The starting design is a 72-residue minibinder that rests its second and fourth helices against an XRE family transcriptional regulator from Anaerococcus. All structures and binding outcomes here are computed, not measured.

Target: MTTIIVKRKEDLLRLVNNLSSLRKEKGMNQTELGEKVGVSRQTISLIERGDYNPSIVVALSLARVFEVKVEDIFILEEINE

Starting binder: SNDEIFNKYANSDFDTLFDVFLKFYDEGDADMAERTSNQMIRRFGTAKPNYAEVYEIKKMIIERKRREQAAQ

The predicted pose of the binder on its target:
């Protein structure tokens, strides 16, 4: 008997980021950055930790704040099990 | 102890309780992280801005438990 294991797409990929470094380079705290992109300090903290994937609107807003491309902030990595 | 820390901050503001949650989560104390997230949901889950963040915390706990099970 053959068992088929179906993994969700998000279990094969993770999003990494350098948002904390970019924010600190601009001299902003998490509250200030959150105000610029319309989210709370806690949401910025979760994004920076890699524990929360931002919406496309938030990701694009972050790219505008830092005057970079989204891909300069957020990088997809494959998960090795 | 983490029980003492929870009891000390259980009635604190959202910012403080969120930071306590992260402490337990980062230490790998899943039981206390869940307990703290449930306290946050109980106290703040009806406030619209806080509700979204409380919901994301609950998702973090679920995702971590899934990863731990997959690593077995």
């Amino acid at each position: 008997m053959t068992t088929i294991i179906v993994k969700r797409k998000e279990d094969l990929l993770r999003l990494v980021n350098n948002l904390s470094s970019l924010r600190k380079e601009k001299g902003m705290n998490q509250t200030e950055l959150g105000e610029k992109v319309g989210v709370s300090r806690q949401t910025i903290s979760l994004i920076e930790r890699g524990d929360y994937n931002p919406s496309i609107v938030v990701a694009l807003s972050l790219a505008r704040v830092f005057e970079v491309k989204v891909e300069d902030i957020f990088i997809l990595e494959e998960i090795n099990e | 102890s983490n029980d003492e820390i929870f009891n000390k901050y259980a009635n604190s503001d959202f910012d403080t309780l969120f930071d306590v949650f992260l402490k337990f989560y980062d230490e790998g104390d899943a039981d206390m992280a869940e307990r703290t997230s449930n306290q946050m949901i109980r106290r703040f889950g009806t406030a619209k801005p806080n509700y979204a963040e409380v919901y994301e915390i609950k998702k973090m706990i679920i995702e971590r438990k899934r990863r731990e099970q997959a690593a077995q």

On binder helix 2, F14 and F18 lie against target Q42, and F18 also meets target L46. Binder D15 hydrogen-bonds to target Q42, L22 leans on target R49, and D19 and D26 form salt bridges with target R41 and R49, respectively. On helix 4, E53 hydrogen-bonds to target S40, E56 touches target Y52, and M60 covers target L46 and D51. Each round mutates the incumbent, the best binder so far.

Problem: How does M60->H affect recognition of the target?

Solution: Predicted recognition suffers. Methionine lies against target L46 and D51, whereas the histidine variant cannot be placed reliably. A polar ring may suit the leucine less than a flexible, greasy chain does.

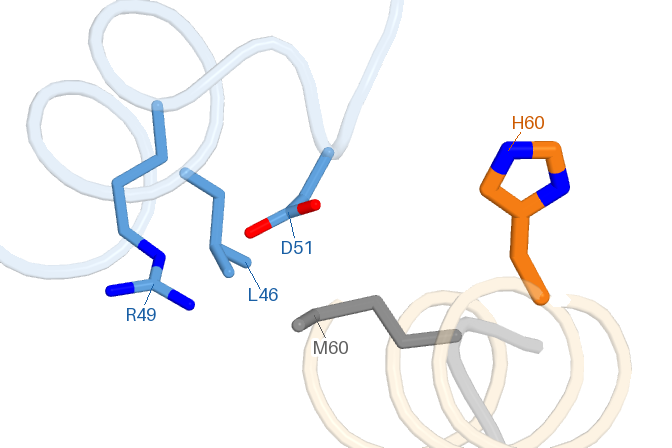
M60->H overlaid on the incumbent's pose, with the old side chain gray, the new one orange, and target L46, R49 and D51 blue. Here and below, any dashes link polar atoms that lie close in one sampled model; the text follows the consensus of the predictions, so the two can differ.

Problem: What is L22->Q/M60->Y likely to do to binding?

Solution: Likely diminish it. Two nonpolar side chains that meet target R49, L46 and D51 become more polar, and no clear binding mode emerges. Either mutation could be responsible.

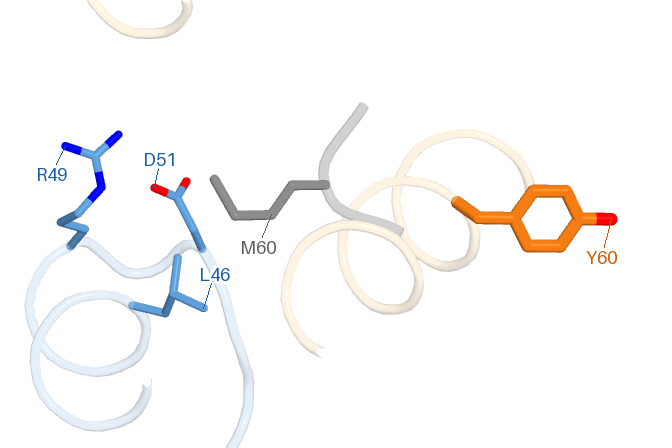
M60->Y overlaid on the incumbent's pose, with target L46, R49 and D51.

Problem: If we introduce D19->M, does binding go down?

Solution: Yes, predicted binding drops sharply, and the placement becomes uncertain. Methionine cannot keep aspartate's salt bridge to target R41, which probably helps anchor the starting pose.

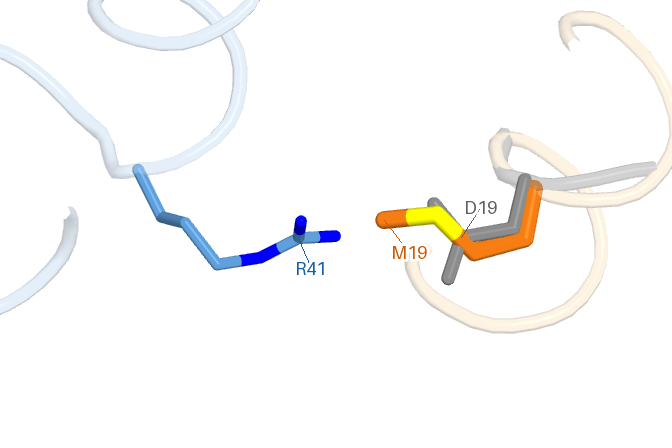
D19->M overlaid on the incumbent's pose, with target R41.

Problem: What does D15->T/D26->E mean for recognition?

Solution: Modelled recognition suffers badly, with no dependable pose. Threonine removes a carboxylate that bonds to target Q42, while glutamate lengthens the one paired with target R49. This round cannot separate their effects.

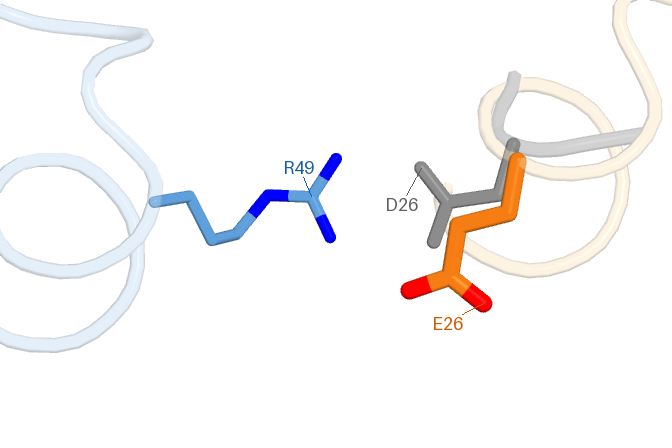
D26->E overlaid on the incumbent's pose, with target R49.

Problem: What should we expect from F18->H/E53->L?

Solution: Expect much weaker binding, without a settled arrangement. The ring against target Q42 and L46 turns polar, and the hydrogen-bond partner of target S40 turns greasy, so either site may be mismatched.

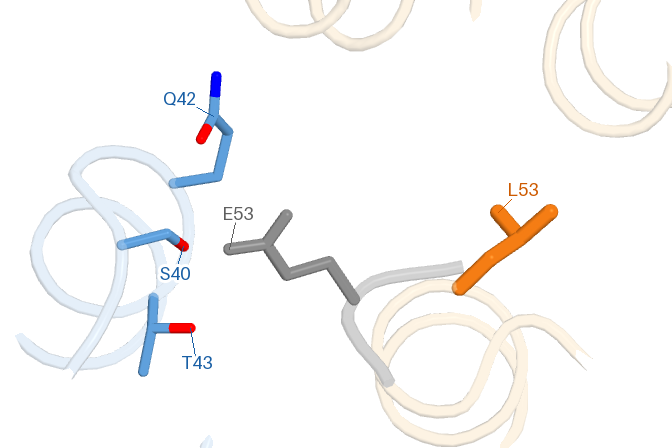
E53->L overlaid on the incumbent's pose, with target S40, Q42 and T43.

Problem: Does binding go down with F14->Y?

Solution: No, predicted binding goes up, and this becomes the incumbent. Tyrosine loses phenylalanine's steady contact with target Q42, but the binder shifts. That glutamine gains hydrogen bonds from binder D15, through backbone, and D19, plus contact with L22, which leaves target R49. The benefit seems to come from this repositioning.

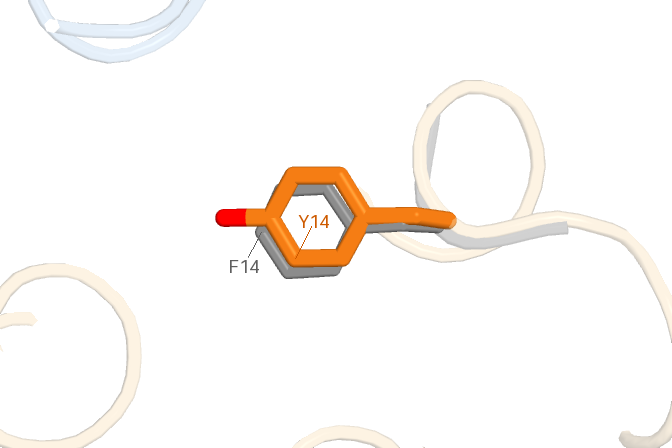
F14->Y, with the old binder overlaid on the new pose and no target residue near enough to draw.

Problem: How does recognition respond to D15->E/F18->Y?

Solution: It is predicted to suffer greatly, and no trustworthy pose remains. Binder D15 now engages target R41 and Q42, while F18 fits against target S40, Q42 and L46. Perhaps there is little room for an extra methylene or hydroxyl.

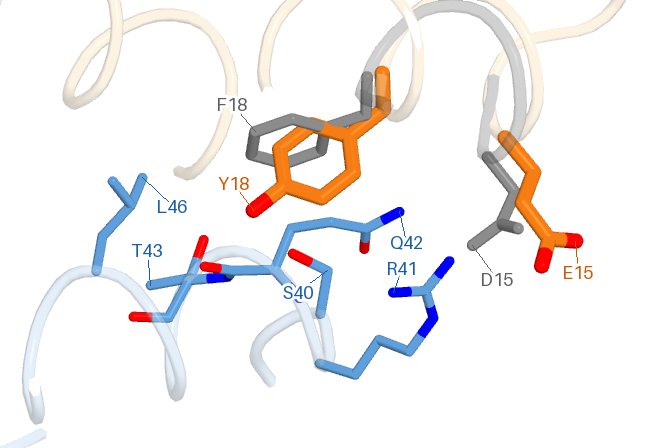
D15->E/F18->Y overlaid on the incumbent's pose, with target S40, R41, Q42, T43 and L46.

Problem: What is D15->T likely to do alone?

Solution: Likely diminish binding severely, leaving the docking uncertain. Neutral, branched threonine cannot pair charges with target R41 and probably cannot reproduce aspartate's bonding to target Q42. On this incumbent, it does harm without D26->E.

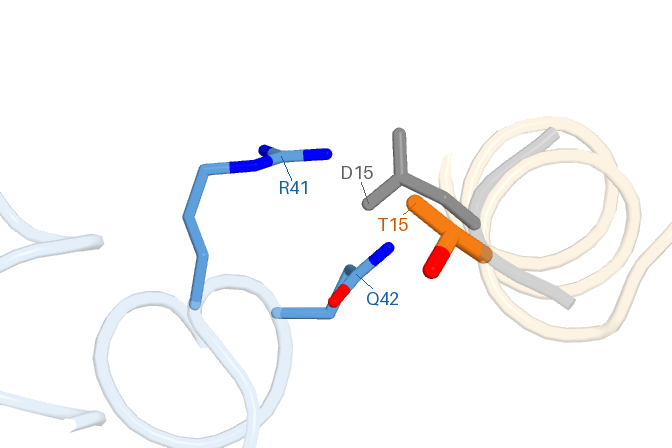
D15->T with target R41 and Q42.

Problem: If we introduce D15->A/D19->A, does binding fall?

Solution: Yes, computed binding falls steeply, with no convincing placement. Both aspartates engage target R41 and Q42, and methyl groups offer neither charge nor hydrogen bonds.

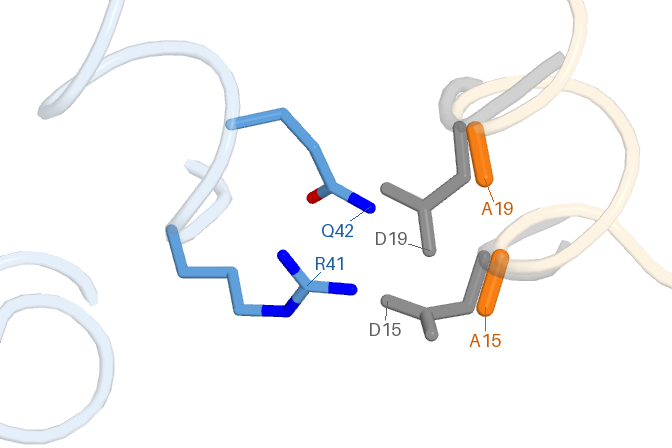
D15->A/D19->A overlaid on the incumbent's pose, with target R41 and Q42.

Problem: How does K58->M affect recognition?

Solution: Predicted recognition improves greatly, and M58 joins Y14 in the incumbent. Neither lysine nor methionine steadily touches the target, so direct contacts do not explain it. The pose moves, bringing binder Y14, L22 and N50 against target Q42, R49 and S40, respectively. Binder D19 loses its bonds to target R41 and Q42, and the backbone bond between D15 and target Q42 goes too.

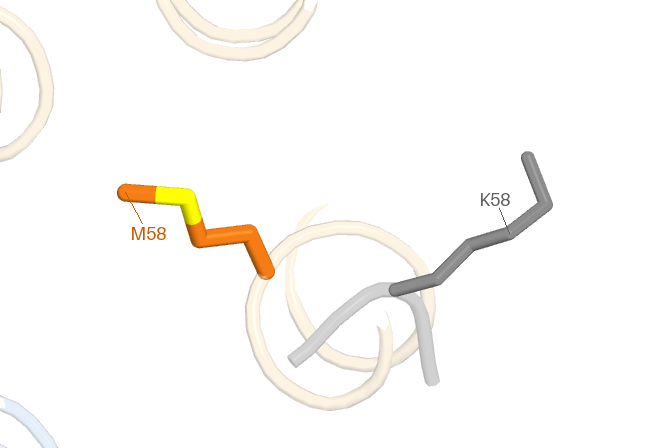
K58->M, with no target residue near enough to draw.

Problem: What is E53->N/M60->F likely to do?

Solution: Likely weaken binding greatly. In the incumbent, E53 grazes target V39, S40, T43 and Y52, and M60 meets target M1. The binder shifts, and neither replacement holds a contact. Shorter reach or a rigid ring could be at fault.

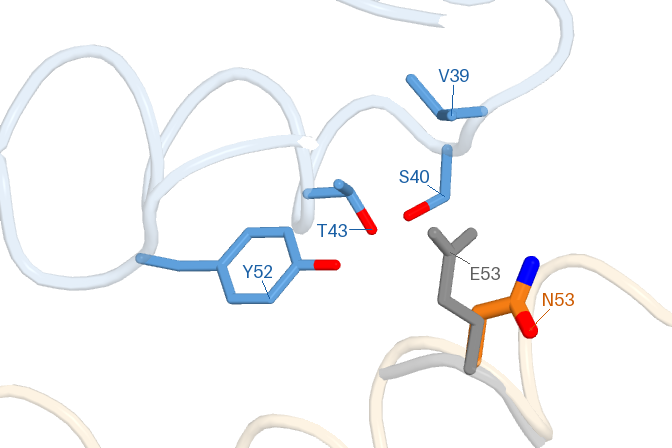
E53->N with target V39, S40, T43 and Y52.

Problem: Does N50->A lower binding?

Solution: No, predicted binding holds about steady, and the incumbent stays. Asparagine rests on target V39 and S40, while alanine only brushes S40, suggesting that this packing contributes little.

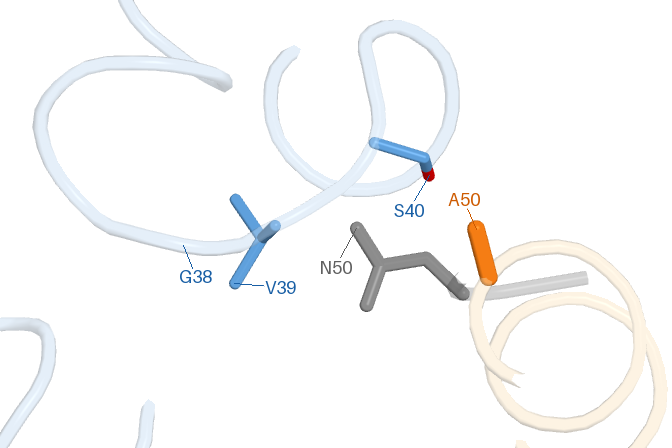
N50->A with target G38, V39 and S40.

Problem: What happens to recognition with I61->R?

Solution: It suffers heavily in the prediction. Arginine keeps isoleucine's contact with target D51 and adds a salt bridge to it, while binder D19 and E53 gain bonds to target R41 and Y52. However, binder I57 leaves target T43, and R64 loses its hydrogen bond to the target's D51 backbone. These losses, and the cost of stripping water from charges, may outweigh the gains.

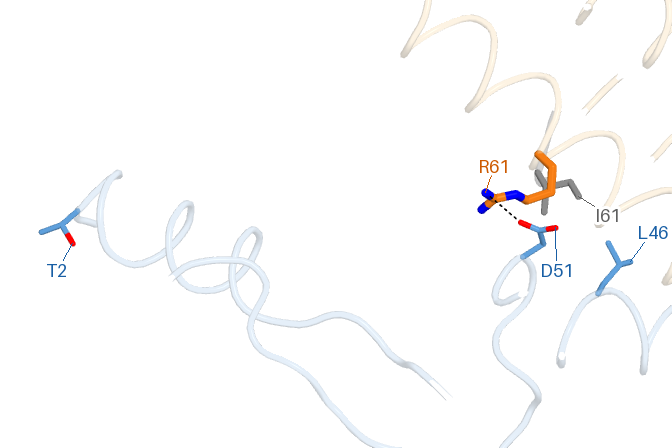
I61->R with target T2, L46 and D51.

Problem: What is N50->E/V54->N likely to do to binding?

Solution: Likely enhance it, and both mutations enter the incumbent. Glutamate keeps contact with target S40 but not V39. Binder N54 retains valine's packing against target Q42 and adds hydrogen bonds to target S40 and Q42, while I61 replaces I57 against target L46. The new bonds are a plausible cause, though neither mutation is tested alone.

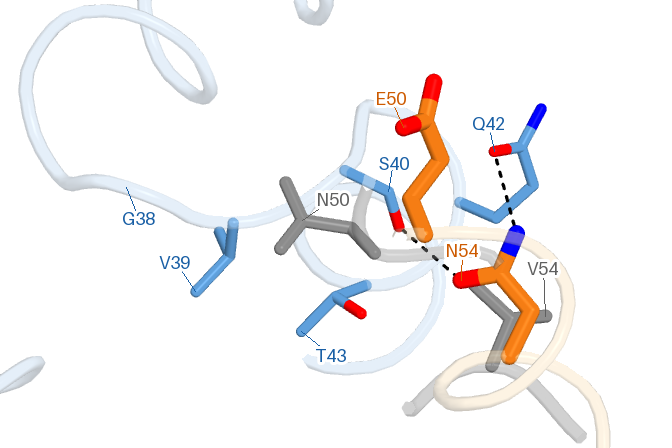
N50->E/V54->N with target G38, V39, S40, Q42 and T43.

Problem: If we introduce I57->Y, does binding go down?

Solution: Yes, predicted binding drops a long way. Tyrosine preserves isoleucine's contacts with target T43 and Y52 and adds a hydrogen bond to the latter, but binder I61 loses target L46. The larger ring may disturb neighbouring packing.

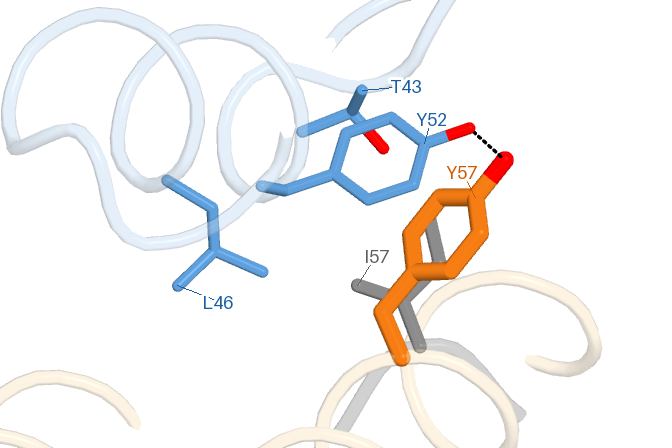
I57->Y with target T43, L46 and Y52.

Problem: How does S12->G affect recognition?

Solution: Modelled recognition looks essentially the same, so the incumbent stays. This loop position makes no lasting target contact with either residue.

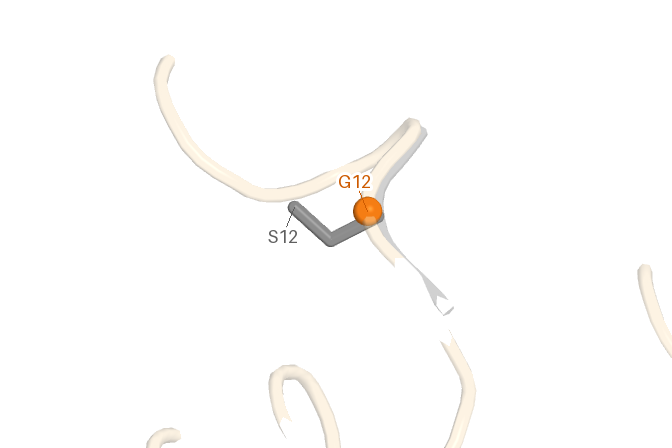
S12->G, with no target residue near enough to draw.

The best design overall carries F14->Y/N50->E/V54->N/K58->M and is predicted to bind far better than the start, with a confidently modelled interface.

Final binder: SNDEIFNKYANSDYDTLFDVFLKFYDEGDADMAERTSNQMIRRFGTAKPEYAENYEIMKMIIERKRREQAAQ

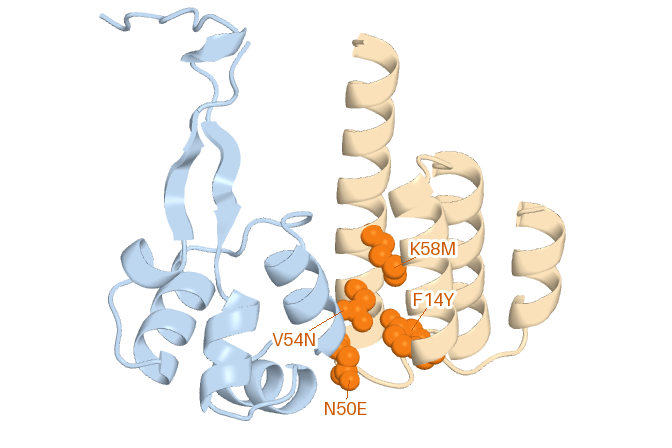
The final complex, with the target pale blue, the binder pale orange and side chains that differ from the start as orange spheres.

The predictions favor short polar partners for target S40, R41 and Q42: aspartate at binder position 15 and asparagine at 54, the latter tested only alongside E50. They favor hydrophobic F18, I57, M60 and I61 over the target's T43, L46 and Y52 patch. Around this core, binder L22 and D26 meet target R49, while Y25 and R64 meet target D51, though none is tested alone. Tyrosine at 14 and methionine at 58 help, apparently by adjusting the pose, while positions 12 and 50 tolerate the changes tried.

The predictions disfavor replacing D15, and also D19, at least while it pairs with target R41. Every variant with a polar ring at 18 or any ring at 60 fares worse, although most carry a second mutation. Above all, avoid trading the isoleucines at 57 and 61 for larger polar side chains: an added hydrogen bond or salt bridge there comes with lost packing nearby and much weaker predicted binding.